# Mutations in a minibinder against a Bacillales universal stress protein

The binder covers a largely hydrophobic surface near the C-terminus of a universal stress protein from Bacillales, formed mainly by the last strand, a neighbouring helix and the adjoining loops.

Target sequence: MRKLLVPIDGSEASERALQTAIDLCKGREKDYLITLLHVSVIEYHYAGIGIAAVRANIDESIVREGDQMLRTASNQFENSGIEVDTVHLQGYAAQEICQYAEENRYDMIVIGNRGLGTFGKFILGSVSHKVVHHASCPVLIVK

Starting binder, 86 residues: QKVELSYEGDVSEENAAQLNAALDRIDLADERAEDQVFEALGDAIDREGGDDAQILVRVRPDPPRLDLYINNDGRKYHIIVPRPPQ

The binder's second strand pairs with the target strand through backbone hydrogen bonds, while its second helix lies against the target helix and a loop. Each candidate is built on and compared with the template, the best design so far. All structures and binding effects come from computed models, not from measurement.

## I45->E

Binder I45, in the second helix, only grazes target K143. The I45->E variant is predicted to perform far worse than the template. It has no reliable modelled pose, so contacts cannot explain the loss, but the position may be too enclosed for a charge.

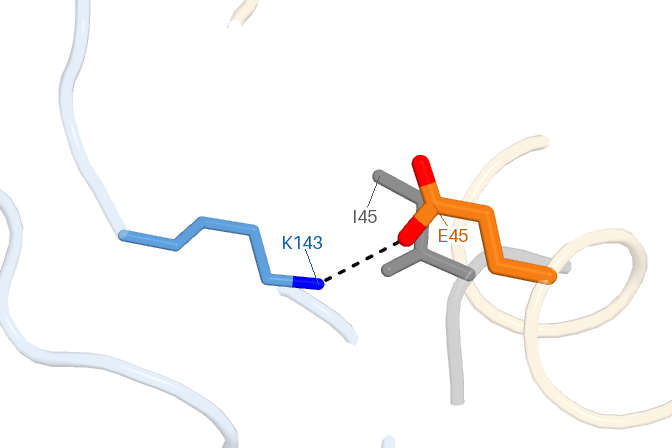
I45->E beside target K143, with the old side chain in gray, the new one in orange and target residues in blue. Each close-up shows one of several predicted models, with close polar atoms joined by dashes; the text follows the consensus of the predictions, so the two can differ.

## D46->Y

On the same helix, binder D46 rests against target K121 and forms a salt bridge with target K143. D46->Y is expected to weaken binding. The new contacts are uncertain; a bulky ring may be a poor replacement for a small acid near these lysines.

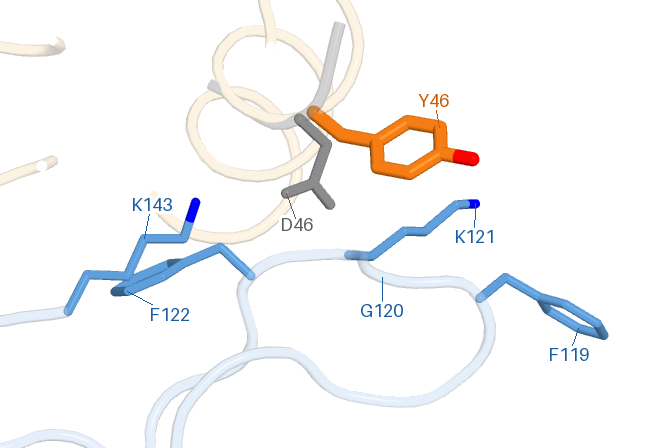
D46->Y with target K121, F122 and K143.

## F38->Q

Binder F38 extends from the helix onto target L124 and V132. Variant F38->Q behaves in the models as a severely compromised binder. It cannot be placed with confidence, and polar glutamine probably covers this hydrophobic patch poorly.

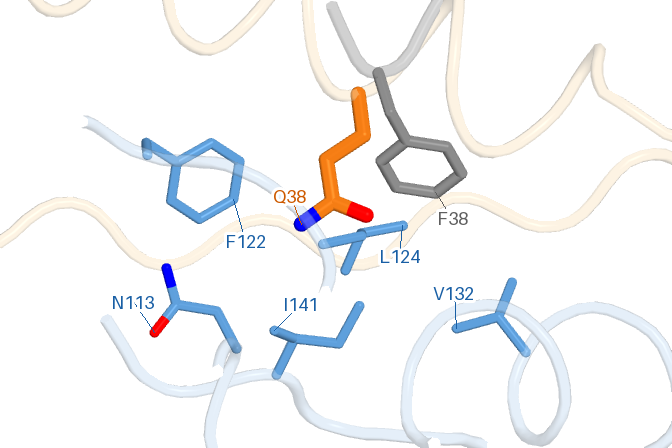
F38->Q, laid onto the template's pose, with target F122, L124, V132 and I141.

## Q54->H/L56->F

In the binder's second strand, Q54 brushes target T20, L140 and I141, and L56 sits against target L140. With Q54->H/L56->F, predicted affinity drops. No dependable pose emerges. The rings may crowd the paired strands, though neither mutation can be blamed individually.

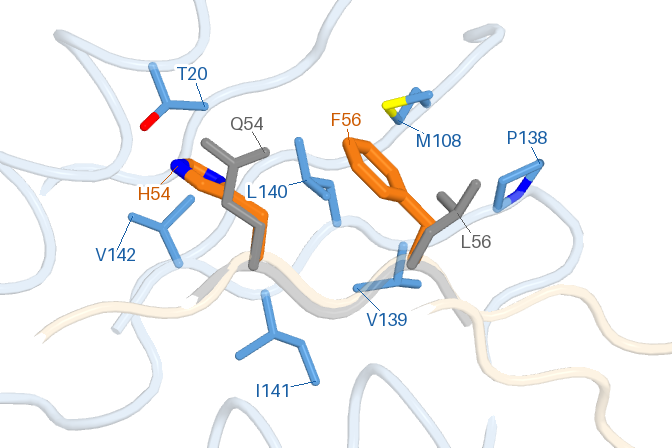
Q54->H/L56->F, laid onto the template's pose, with target T20, M108, L140 and V142.

## V57->I

Binder strand residue V57 contacts target V132 and shares a backbone hydrogen bond with target V139. Computed affinity after V57->I is reduced. The bound arrangement is unresolved, but the result suggests little room for even one more carbon.

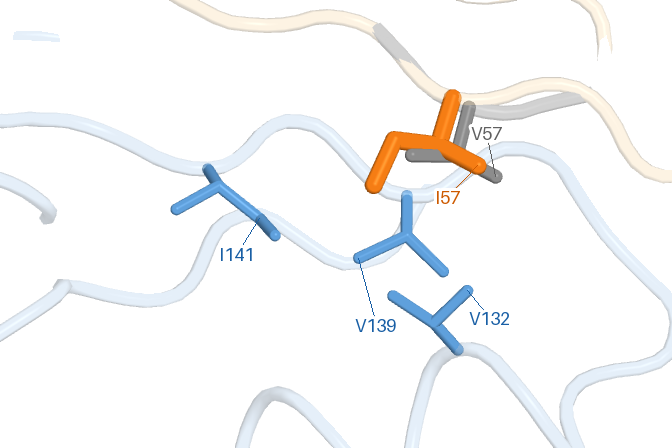
V57->I with target V132, V139 and I141.

## V59->P

Further along the strand, binder V59 makes only glancing contact with target V132 and A135. In silico, V59->P looks like a large upgrade, and this candidate becomes the template. The proline settles against target C137, and binder D35 gains a hydrogen bond to target H133. The compact ring plausibly fits the target loop and holds the backbone in a suitable shape.

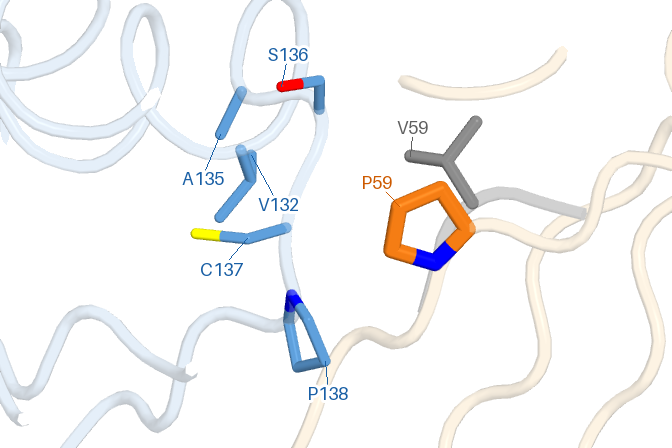
V59->P with target V132, A135, S136 and C137.

## F38->W

Binder F38 lies on the hydrophobic side chains of target L124 and V132. The F38->W variant is predicted to bind better than the template and is carried forward. Tryptophan keeps both contacts and also reaches target F122 and I141, while binder P59 picks up target S136. Target H133 loses its packing with binder E34 and its hydrogen bond with binder D35, but broader hydrophobic coverage apparently outweighs these losses.

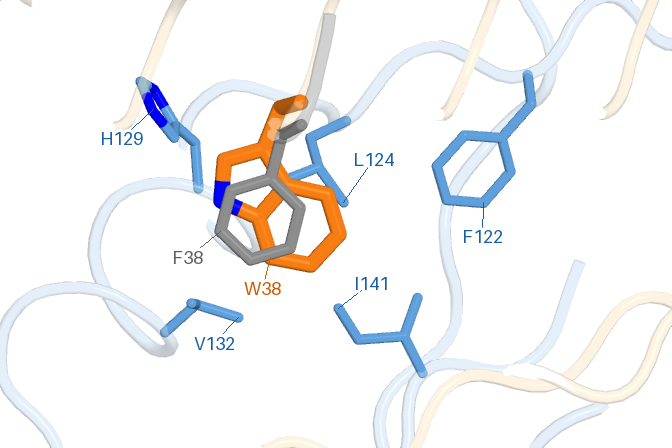
F38->W with target F122, L124, V132 and I141.

## V57->W/P59->Y

Binder V57 touches target V132 and pairs with target V139, while binder P59 meets target loop residues S136 and C137. V57->W/P59->Y is expected to weaken binding greatly. The models give no trustworthy pose. Two large aromatics probably overfill space suited to compact residues, although their effects are not separated.

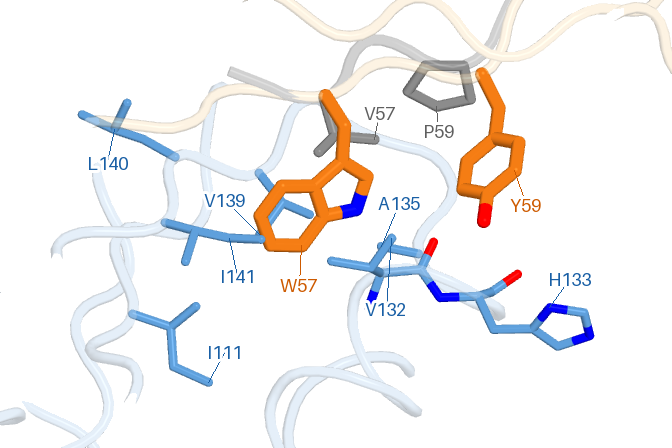
V57->W/P59->Y, laid onto the template's pose, with target V132, H133, A135 and V139.

## A53->L/R58->V

In the binder strand, A53 contacts target K143 and hydrogen-bonds to its backbone, and R58 leans on target P138. Variant A53->L/R58->V is modelled as an improved binder, and both mutations enter the template. L53 retains the alanine's contacts and adds target F122, V58 stays on target P138, and binder G50 loses its backbone hydrogen bond to target K143. Extra nonpolar packing may explain the gain, but neither mutation is tested alone.

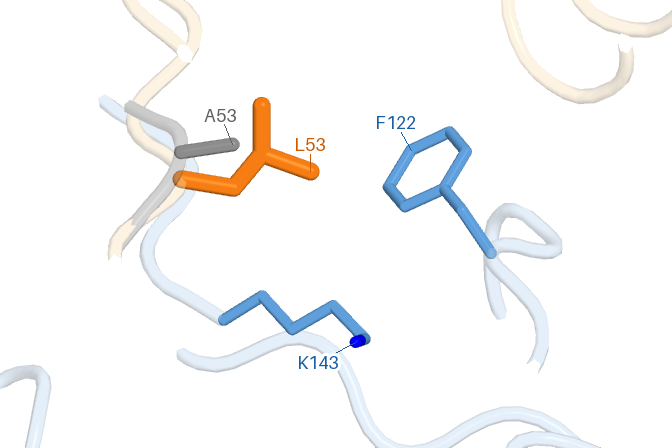
A53->L with target F122 and K143.

## E34->Q

Binder helix residue E34 hydrogen-bonds to target H133. With E34->Q, predicted affinity is preserved, and the template stays as it is. Glutamine keeps the bond and packs against the histidine, which also gains a hydrogen bond from binder W38. The negative charge therefore seems dispensable.

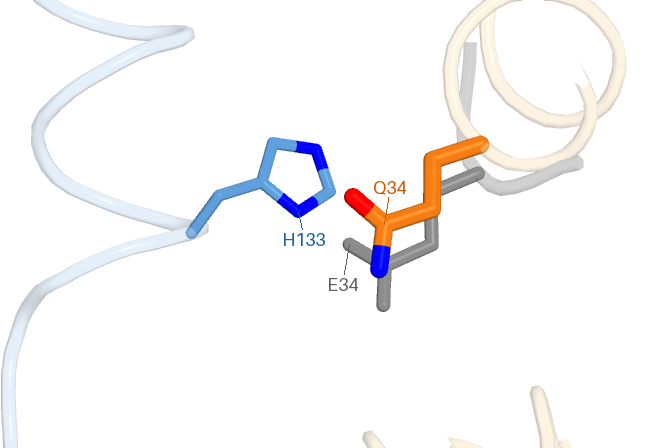
E34->Q with target H133.

## Q36->E

Binder Q36, also in the helix, has no persistent contact with the target. Computed affinity after Q36->E is essentially unchanged, and the mutation is not kept. Glutamate finds no steady partner either, presumably because the position faces away from the interface.

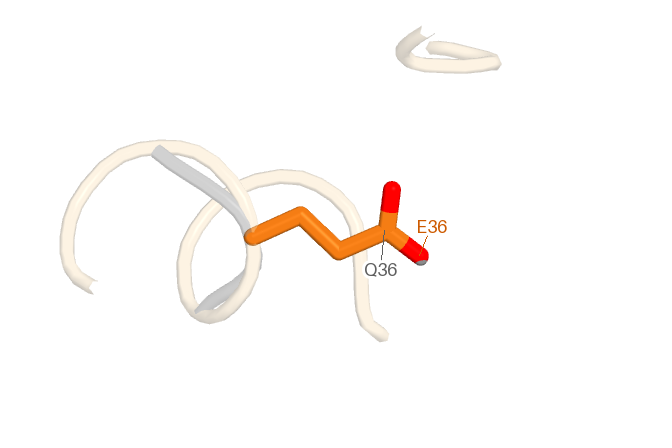
Q36->E, with no target residue near enough to be drawn.

## Q54->L

Binder Q54 lightly touches target T20, L140 and I141 from the strand. In silico, Q54->L looks neutral, so the template keeps glutamine. Leucine rests against target V142, but that contact appears to add little.

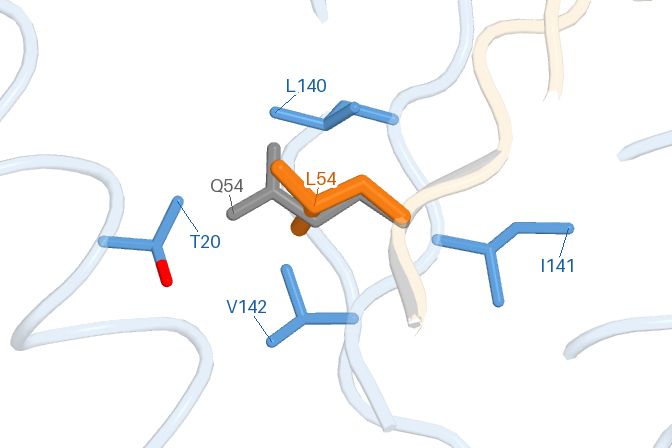
Q54->L with target T20, L140, I141 and V142.

## D46->A

In the current template, binder D46 contacts target K121 and hydrogen-bonds to the backbone of target F122. The D46->A variant is predicted to perform on par with the template and is not adopted. Alanine still touches target K121 but loses the hydrogen bond, which suggests that the bond contributes little.

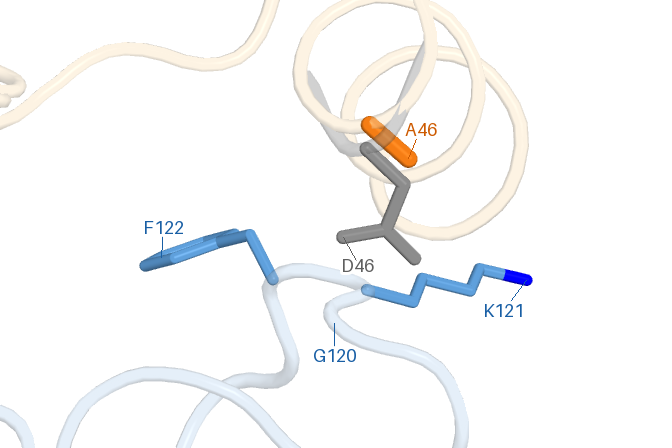
D46->A with target G120, K121 and F122.

## E34->A/I55->T

Binder E34 hydrogen-bonds to target H133, while binder I55, in the strand, presses against target F122 and pairs with the backbone of target I141. E34->A/I55->T is expected to weaken binding sharply. A34 has no lasting target contact. T55 keeps the backbone bond but packs against target I141 instead of F122. The lost histidine bond, the reduced hydrophobic cover or both could be responsible.

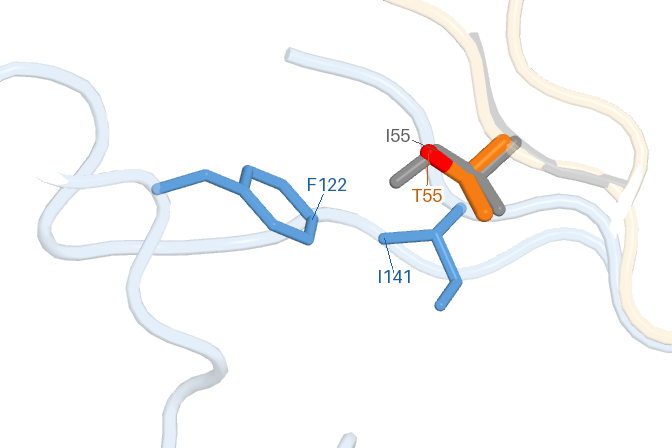
I55->T with target F122 and I141.

## I45->L

Binder helix residue I45 now lies against target F122. Variant I45->L behaves in the models as equivalent to the template, which is retained. Leucine makes the same contact. Together with the earlier glutamate result, this suggests that hydrophobicity matters more here than branching.

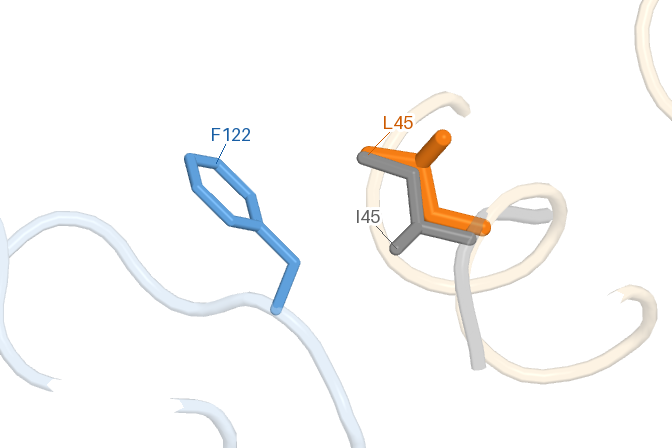
I45->L with target F122.

## L53->F/I55->F

Binder L53 and I55 both contact target F122 and pair with the backbone of target K143 and I141, respectively; L53 also packs against that lysine. With L53->F/I55->F, predicted affinity falls steeply. Those contacts persist and F55 adds packing against target I141, but binder L56 loses touch with target M108. The contacts do not readily explain so large a loss; one or both rings may strain the fit.

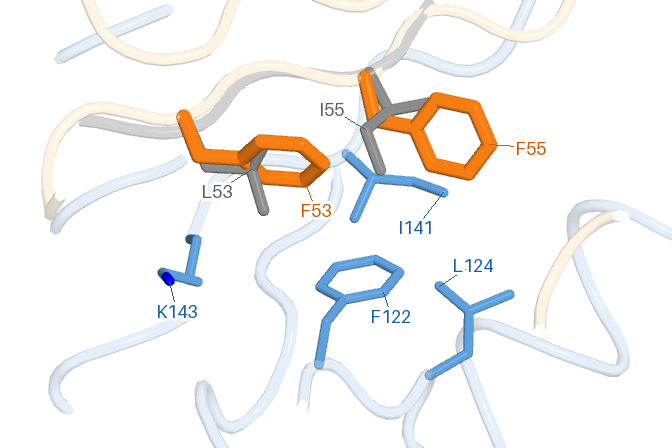
L53->F/I55->F with target F122, L124, I141 and K143.

## D46->Q

Binder D46 meets the target loop at K121 and the backbone of F122. Computed affinity after D46->Q is about the same, and the template stands. Glutamine stays against target K121 and hydrogen-bonds to the backbone of target F119 instead. Since alanine is also tolerated, the tyrosine penalty may reflect bulk more than lost charge, although it arises on an earlier template.

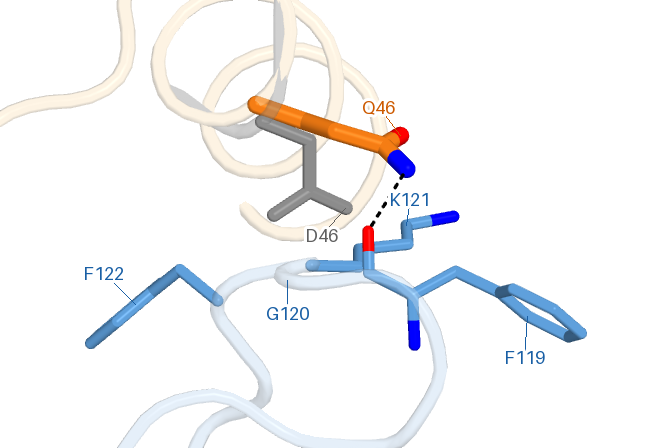
D46->Q with target F119, G120, K121 and F122.

## F38->W/A53->L/R58->V/V59->P

The best design carries these four mutations and is predicted, with a confidently modelled interface, to bind far better than the starting binder.

Final sequence: QKVELSYEGDVSEENAAQLNAALDRIDLADERAEDQVWEALGDAIDREGGDDLQILVVPRPDPPRLDLYINNDGRKYHIIVPRPPQ

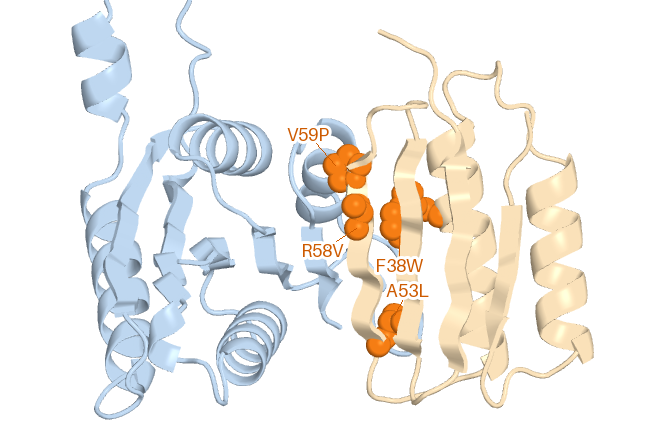
The whole final complex, with the target in pale blue, the binder in pale orange and side chains that differ from the start as orange spheres.

## What the target asks of a binder

The predictions favor a binder strand whose positions 53, 55 and 57 pair with the backbone of target K143, I141 and V139. Medium aliphatic side chains at binder 45, 53 and 55 gather around target F122. Binder 38 does best with a large aromatic, tryptophan ahead of phenylalanine, over target L124 and V132. Compact residues suit the far end of the binder strand: valine at 57 and especially proline at 59, against target S136 and C137. Leucine at 53 and valine at 58 are supported only as a pair.

Binder E34 and D35 supply hydrogen bonds to target H133 and H129, and glutamine serves equally at 34. Binder positions 36, 46 and 54 accept some substitutions without gain. The predictions disfavor glutamate at 45, glutamine at 38, tyrosine at 46, enlargement at 57 and the combination E34->A/I55->T. Every candidate that adds aromatic rings to the pairing strand is also predicted to bind more weakly, though each changes two residues at once.